Researcher: The target is 4-oxalocrotonate tautomerase from Cyanophyceae: MPLITLKANKIFSENIRDSLAEGLSLITEKTLRKNKQVIVIHFETADQLGQWYVGGAVKNHDEAIFELSILITQGTNTDAEKAEWIAQTWQLLTANLGNTPHPNYISIQEIDGKSWGYNGLSQAQRSIQSNK

The starting binder is a nanobody, numbered sequentially rather than by an antibody scheme: QVQLQESGGGLVQAGGSLRLSCTTSGFTSSIFHISWFRQAPGEEREFVGRISAWSGRTNYADSVKGRFTISRDNAKNTFYLQMNSLKTEDTAVYYCAATILKTFRNYWGQGTQVTVSS

Folding the sequences together gives this model.
């Protein structure tokens, strides 16, 4: 039941943000086999204060830099699925953000199903309820 | 072979209408979006609008909202740009682009000229 965060050195127009959200949701549903209705995406963009550095140098303006992360339940995806999600989200982001010559990190963070959930139930609790 | 072909460009008077077509063929992966862009001489290519092949959701640049409409004919793999209330500043070469789902690579058409005379 994934939570996705995209941080970038750009504030996205509504058109770009909508395209990214649709693409991230579709990739996550198809490639990680997650329920689309509980895929949550949060955009964190801050380009006003020069908050991005690569190799000690500030990166603010002409070149996109981002960090994409997703939280998923441990043991629910294979290595091949995770690798494909990283590749597909890279393609989506670079298609929408242009030239990205810097290291742009995409991470998958796996959480034990007993240690996270949504709306007051852990993922382990939801798994038990689904099997009933 | 992947191909996009625009058609329907031409000369039209200000206040007139024109419909552009983008025909897609040869795609082995699902199309994510079809987008329309335009480029006037000496200017950078400008986003006009987009339709999601999955949701049907459309998005438009502010400069064309309310005047341009993107639609689709699934039976023929053809996408349309209906341009109404045309202005001289709409004069440009219009391109369609297909973004494929697995790679999000864009495939571009050759472009079609639209000229709006006063």
């Amino acid at each position: 039941m994934p939570l996705i965060t995209l941080k970038a050195n750009k504030i996205f127009s509504e058109n770009i943000r909508d395209s990214l959200a649709e693409g991230l949701s579709l990739i996550t549903e198809k490639t990680l086999r997650k329920n689309k209705q509980v895929i949550v995406i949060h955009f964190e963009t801050a380009d006003q204060l020069g908050q991005w550095y690569v190799g000690g140098a500030v990166k603010n303006h002409d070149e996109a830099i981002f960090e994409l992360s997703i939280l998923i339940t441990q043991g629910t995806n294979t290595d091949a699925e995770k690798a494909e999600w990283i590749a597909q989200t890279w393609q989506l982001l670079t298609a929408n953000l242009g030239n990205t010559p810097h290291p742009n990190y995409i991470s998958i963070q796996e959480i034990d199903g007993k240690s996270w959930g949504y709306n007051g139930l852990s993922q382990a609790q939801r798994s038990i309820q689904s099997n009933k | 072979q992947v191909q996009l072909q625009e058609s329907g460009g031409g000369l039209v008077q200000a206040g007139g209408s024109l419909r552009l077509s983008c025909t897609t063929s040869g795609f082995t992966s699902s199309i994510f979006h079809i987008s329309w862009f335009r480029q006037a001489p000496g200017e950078e290519r400008e986003f006009v609008g987009r339709i999601s092949a999955w949701s049907g959701r459309t998005n438009y640049a502010d400069s064309v909202k309310g005047r341009f409409t993107i639609s689709r004919d699934n039976a023929k793999n053809t996408f349309y740009l209906q341009m109404n209330s045309l202005k001289t500043e709409d004069t440009a070469v219009y391109y369609c682009a297909a973004t494929i789902l697995k790679t999000f690579r864009n495939y571009w058409g050759q472009g079609t000229q639209v000229t709006v005379s006063s």

How does it sit?

Modeller: Its placement is uncertain, so its residues have no reliable contacts. All structures and outcomes here are computed, not measured. Each round is compared with the baseline, the best design so far.

Researcher: Take H to I at position 33 in CDR1 and T to I at position 103 in CDR3. Does this variant retain less predicted affinity?

Modeller: Yes, it retains less. It also lacks a reliable pose, so contacts cannot explain why.

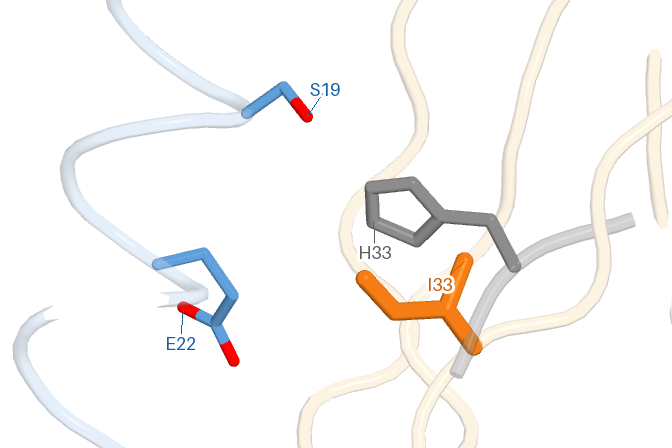
H to I at position 33, old side chain gray and new orange, with target S19 and E22 in blue. Only one of the repeated predictions is pictured each time, with dashes for its possible hydrogen bonds; only those that persist from model to model count as bonds in the text.

Researcher: Would one anticipate weaker binding from F to W at position 104 and R to Y at position 105, both in CDR3?

Modeller: No, comparable binding is anticipated, and the baseline stays. W104 does settle against target I27, Q91 and L92 and hydrogen-bonds to Q88, while Y105 finds no lasting partner.

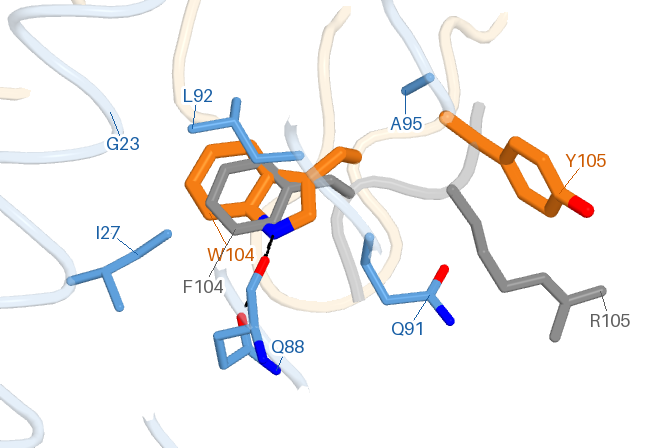
F to W at position 104 and R to Y at position 105, with target I27, Q88, Q91 and L92.

Researcher: Is R to P at position 57 in CDR2, with L to R at position 101 in CDR3, predicted to strengthen or weaken binding?

Modeller: To weaken it. Placement remains uncertain, and neither change can be singled out.

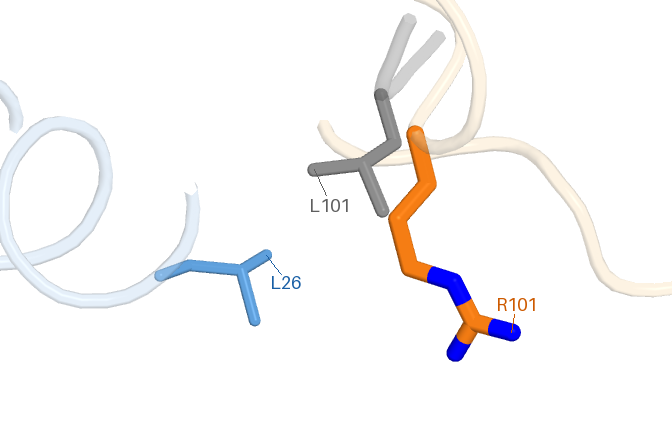
L to R at position 101, with target L26.

Researcher: Suppose someone swaps F to L at position 32 in CDR1 and N to R at position 59 in CDR2. An upgrade?

Modeller: No, a predicted downgrade, with no dependable contacts to interpret.

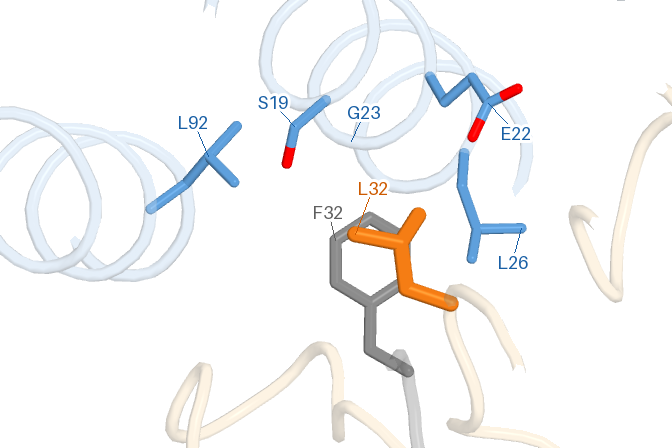
F to L at position 32, with target E22, G23 and L26.

Researcher: Does S to T at position 52 in CDR2 leave less predicted affinity?

Modeller: Yes, less. Threonine adds only a methyl group, but without a settled pose the cause is unclear.

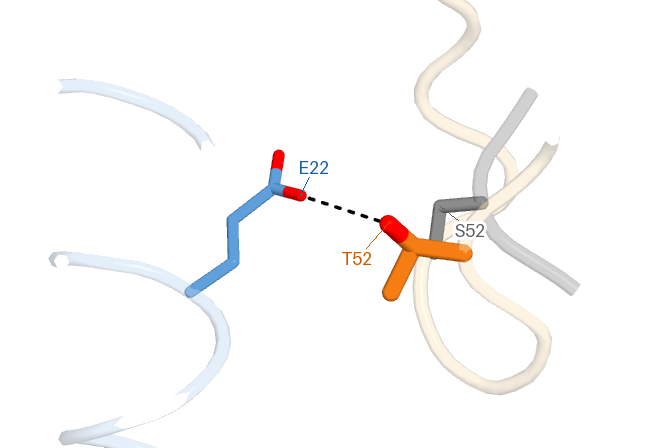
S to T at position 52, with target E22.

Researcher: Would one expect F to W at position 104 alone to bind less well?

Modeller: No, one would expect better binding, and this becomes the baseline. W104 lies against target helix residues G23, I27, Q91 and L92 and hydrogen-bonds to Q88. The larger ring probably fills this patch while offering an NH that phenylalanine lacks. The earlier tyrosine at binder position 105 apparently cancels that benefit.

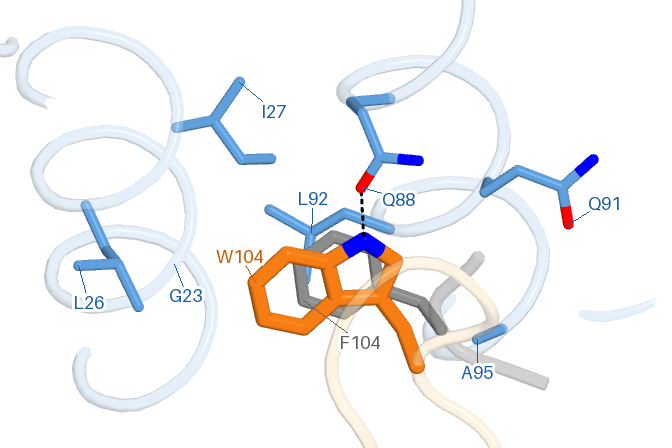
F to W at position 104, with target G23, I27, Q88, Q91 and L92.

Researcher: Is W to L at position 104, on that same patch, predicted to strengthen or weaken binding?

Modeller: To weaken it greatly. The pose becomes uncertain again. Leucine is hydrophobic too, but likely too small, and its side chain cannot hydrogen-bond.

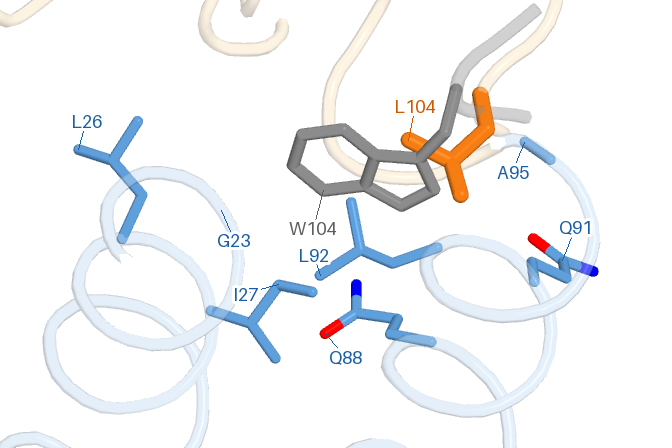
W to L at position 104, with target I27, Q88 and L92.

Researcher: In CDR3, the backbone of K102 hydrogen-bonds to target Q88. Would K to H at position 102 be an upgrade?

Modeller: More of a wash in the predictions, so lysine stays. Histidine rests against Q88 instead, perhaps an even trade.

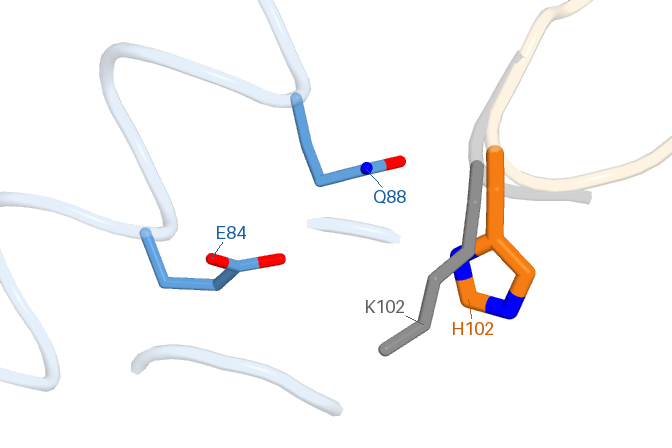
K to H at position 102, with target E84 and Q88.

Researcher: In CDR2, W54 touches target L26 and K30, and N59 hydrogen-bonds to target D18. Do W to Y at position 54 and N to R at position 59 leave less affinity?

Modeller: No, the variant is predicted to hold more, and both carry forward. Y54 contacts target L26 and K36 and hydrogen-bonds to E29, while R59 forms salt bridges with target E14 and D18. Either could suit this acidic helix, but the round cannot separate them.

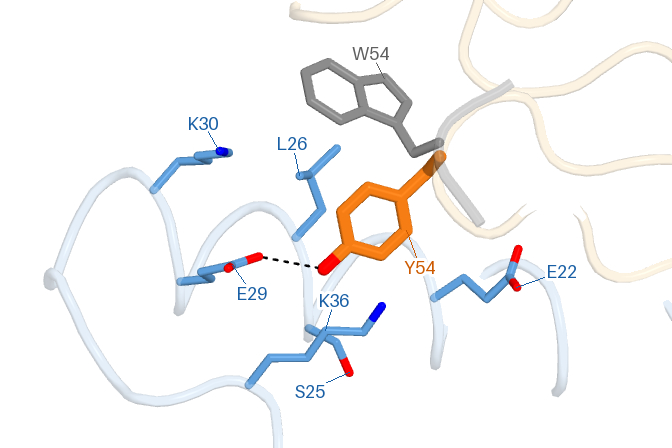
W to Y at position 54, with target L26, E29, K30 and K36.

Researcher: Binder H33 touches target S19, and both it and S55 in CDR2 hydrogen-bond to target E22. Would one anticipate weaker binding from H to Q at position 33 with S to T at position 55?

Modeller: No, better binding is anticipated, and both join the baseline. Q33 hydrogen-bonds to S19, while T55 keeps the E22 bond and also presses against that residue. The flexible amide, the added methyl or both may improve the fit.

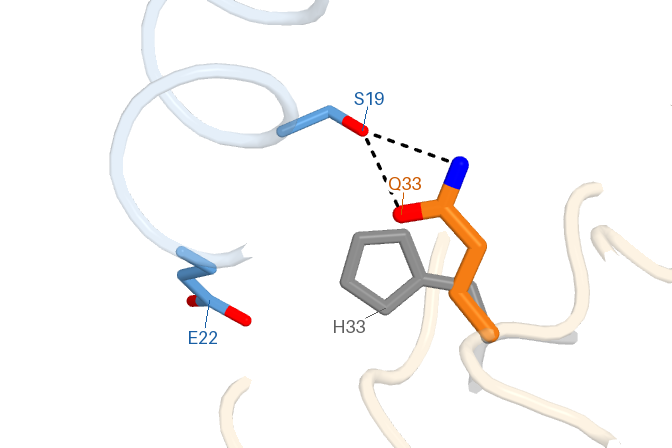
H to Q at position 33, with target S19 and E22.

Researcher: In CDR2, R50 hydrogen-bonds to target N15 and forms a salt bridge with E22, the partner of T55. Is R to Q at position 50, with T to L at position 55, predicted to strengthen or weaken binding?

Modeller: To weaken it sharply. Q50 has no stable contact, and L55 touches E22 but hydrogen-bonds only through backbone. Some contacts appear elsewhere, but Q33 loses target S19 and framework F47 loses target N15. Removing both a positive charge and a hydroxyl beside E22 is the likely cost.

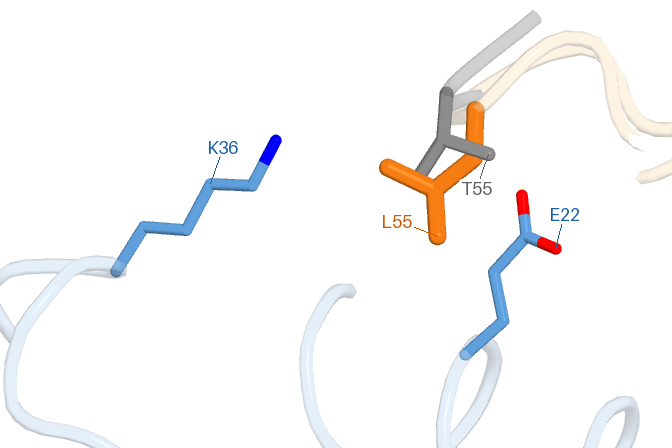
T to L at position 55, with target E22 and K36.

Researcher: Binder F32 lies across target E22, G23 and L26. Suppose someone swaps F to Q at position 32. An upgrade?

Modeller: No, a large predicted downgrade. Glutamine reaches only L26. Binder K102 loses its bond to target Q88, though R105 gains one to target T94. A flat, nonpolar ring probably covers the helix around glycine better than an amide can.

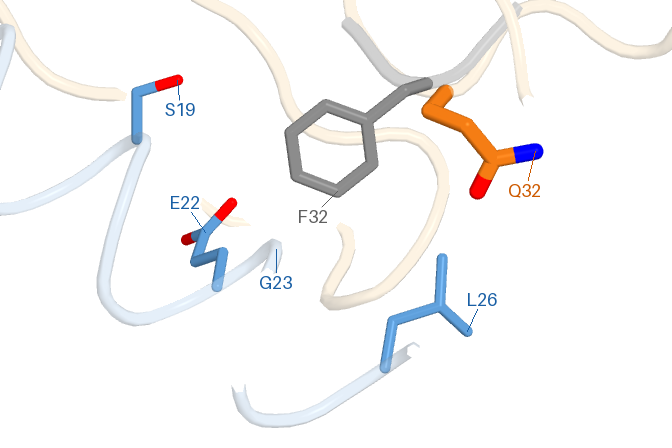
F to Q at position 32, with target E22, G23 and L26.

Researcher: Consider R to Y at position 50 and T to F at position 55, replacing residues that engage target E22. Does less predicted affinity remain?

Modeller: Yes, far less, and the binder can no longer be placed reliably. Bulky rings may crowd E22 while depriving it of its polar partners.

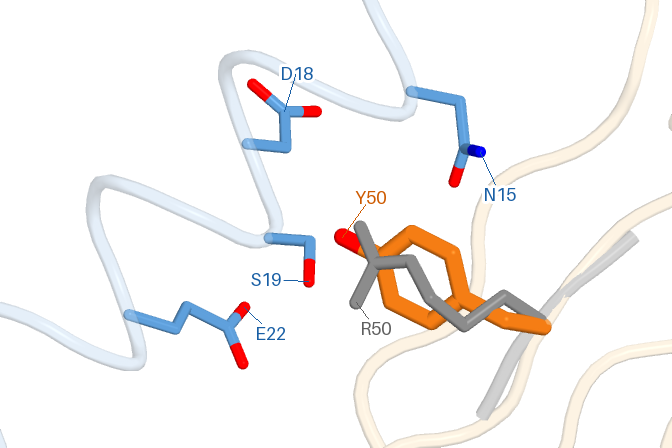
R to Y at position 50, laid onto the earlier design's pose, with target N15, D18, S19 and E22.

Researcher: Binder Y54 now touches target E22, S25, L26 and K36 and bonds to E29, while W104 occupies its patch by target Q88. Would one expect weaker binding from Y to E at position 54 with W to F at position 104?

Modeller: Yes, weaker binding is expected. E54 keeps only L26, F104 loses target G23 and the Q88 bond, and T55 leaves E22. Repulsion from the target's glutamates may add to the cost of the smaller ring at 104.

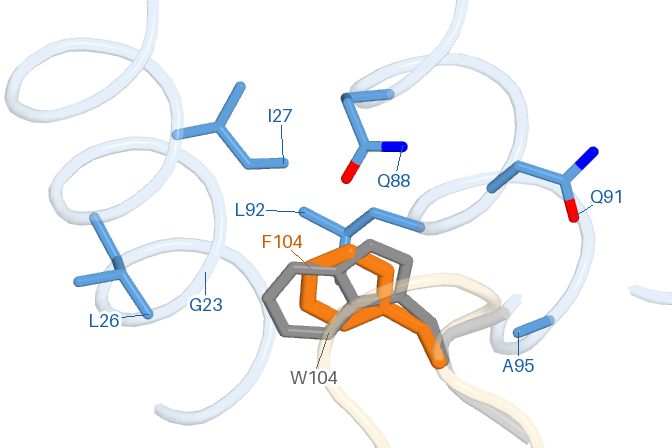
W to F at position 104, with target G23, I27, Q88 and L92.

Researcher: Binder R59 has salt bridges with target E14 and D18. Is R to N at position 59 predicted to strengthen or weaken binding?

Modeller: To strengthen it, so asparagine returns to the baseline. It touches target N15 and hydrogen-bonds to D18. Binder R57 now bridges to D18 and Y54 bonds to target S25, although R50 loses its N15 bond. The shorter residue may make room for R57. This also suggests that tyrosine drives the earlier paired gain, though the surrounding sequence differs.

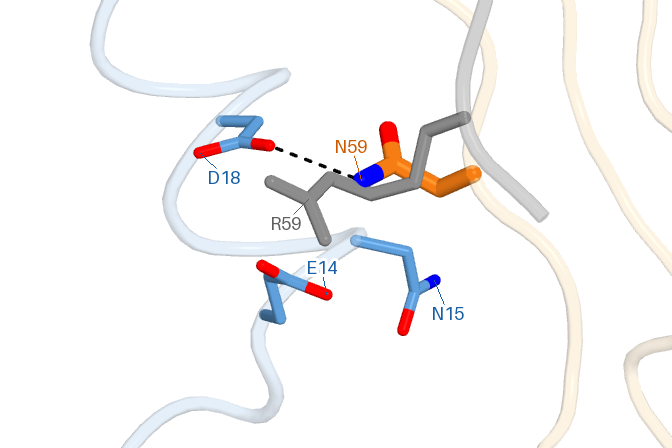
R to N at position 59, with target E14, N15 and D18.

Researcher: Suppose someone swaps Y to D at position 54 and W to F at position 104, where tyrosine bonds to target S25 and E29 and tryptophan to target Q88. An upgrade?

Modeller: No, a predicted downgrade. D54 touches target L26 and forms a salt bridge with K36, but those hydrogen bonds vanish, as do the bonds from T55 to target E22 and K102 to Q88. The new charge pair apparently cannot compensate, though each change's share is unresolved.

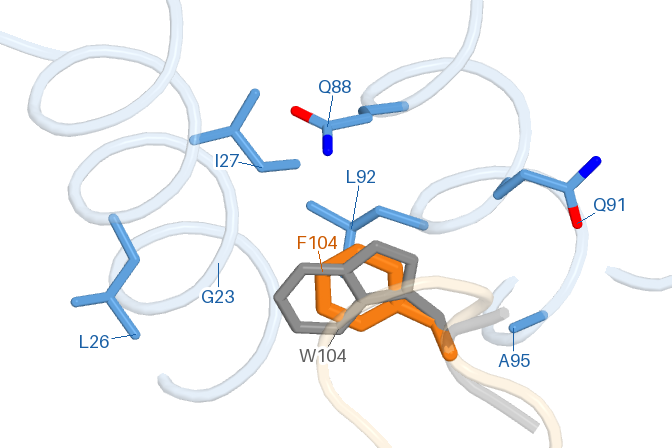
W to F at position 104, with target I27, Q88, Q91 and L92.

Researcher: Which design comes out best overall?

Modeller: The one carrying Q33, Y54, T55 and W104, with N59 restored. It has a confident modelled interface and ranks far above the start: QVQLQESGGGLVQAGGSLRLSCTTSGFTSSIFQISWFRQAPGEEREFVGRISAYTGRTNYADSVKGRFTISRDNAKNTFYLQMNSLKTEDTAVYYCAATILKTWRNYWGQGTQVTVSS

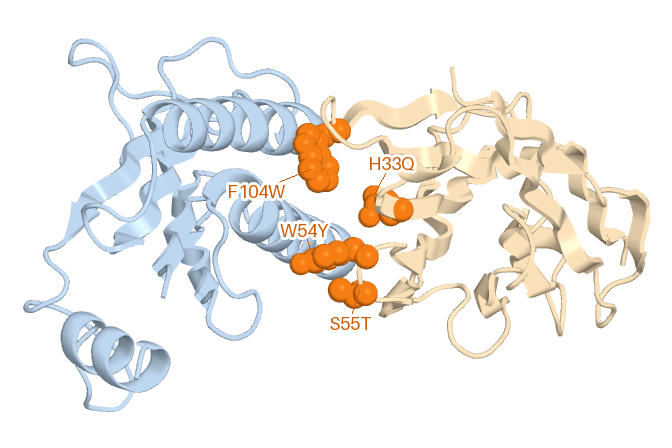
The final complex, target pale blue and binder pale orange, with side chains that differ from the start as orange spheres.

Researcher: What does this target want from a binder?

Modeller: The predictions favor aromatic rings against its helices: tryptophan at 104 to cover target G23, I27, Q91 and L92 and bond to Q88, phenylalanine at 32 over target G23 and L26, and probably tyrosine at 54 to reach target S25 and E29.

They also favor polar partners, with binder R50, S52 and T55 around target E22, Q33 at target S19, and R57 with N59 at target D18. Arginine is preferred to tyrosine at 105, while 102 accepts lysine or histidine.

They argue against smaller residues at 104, glutamine at 32 and arginine at 59. From paired changes only, they also discourage acids at 54 and replacing the charge and hydroxyl at 50 and 55.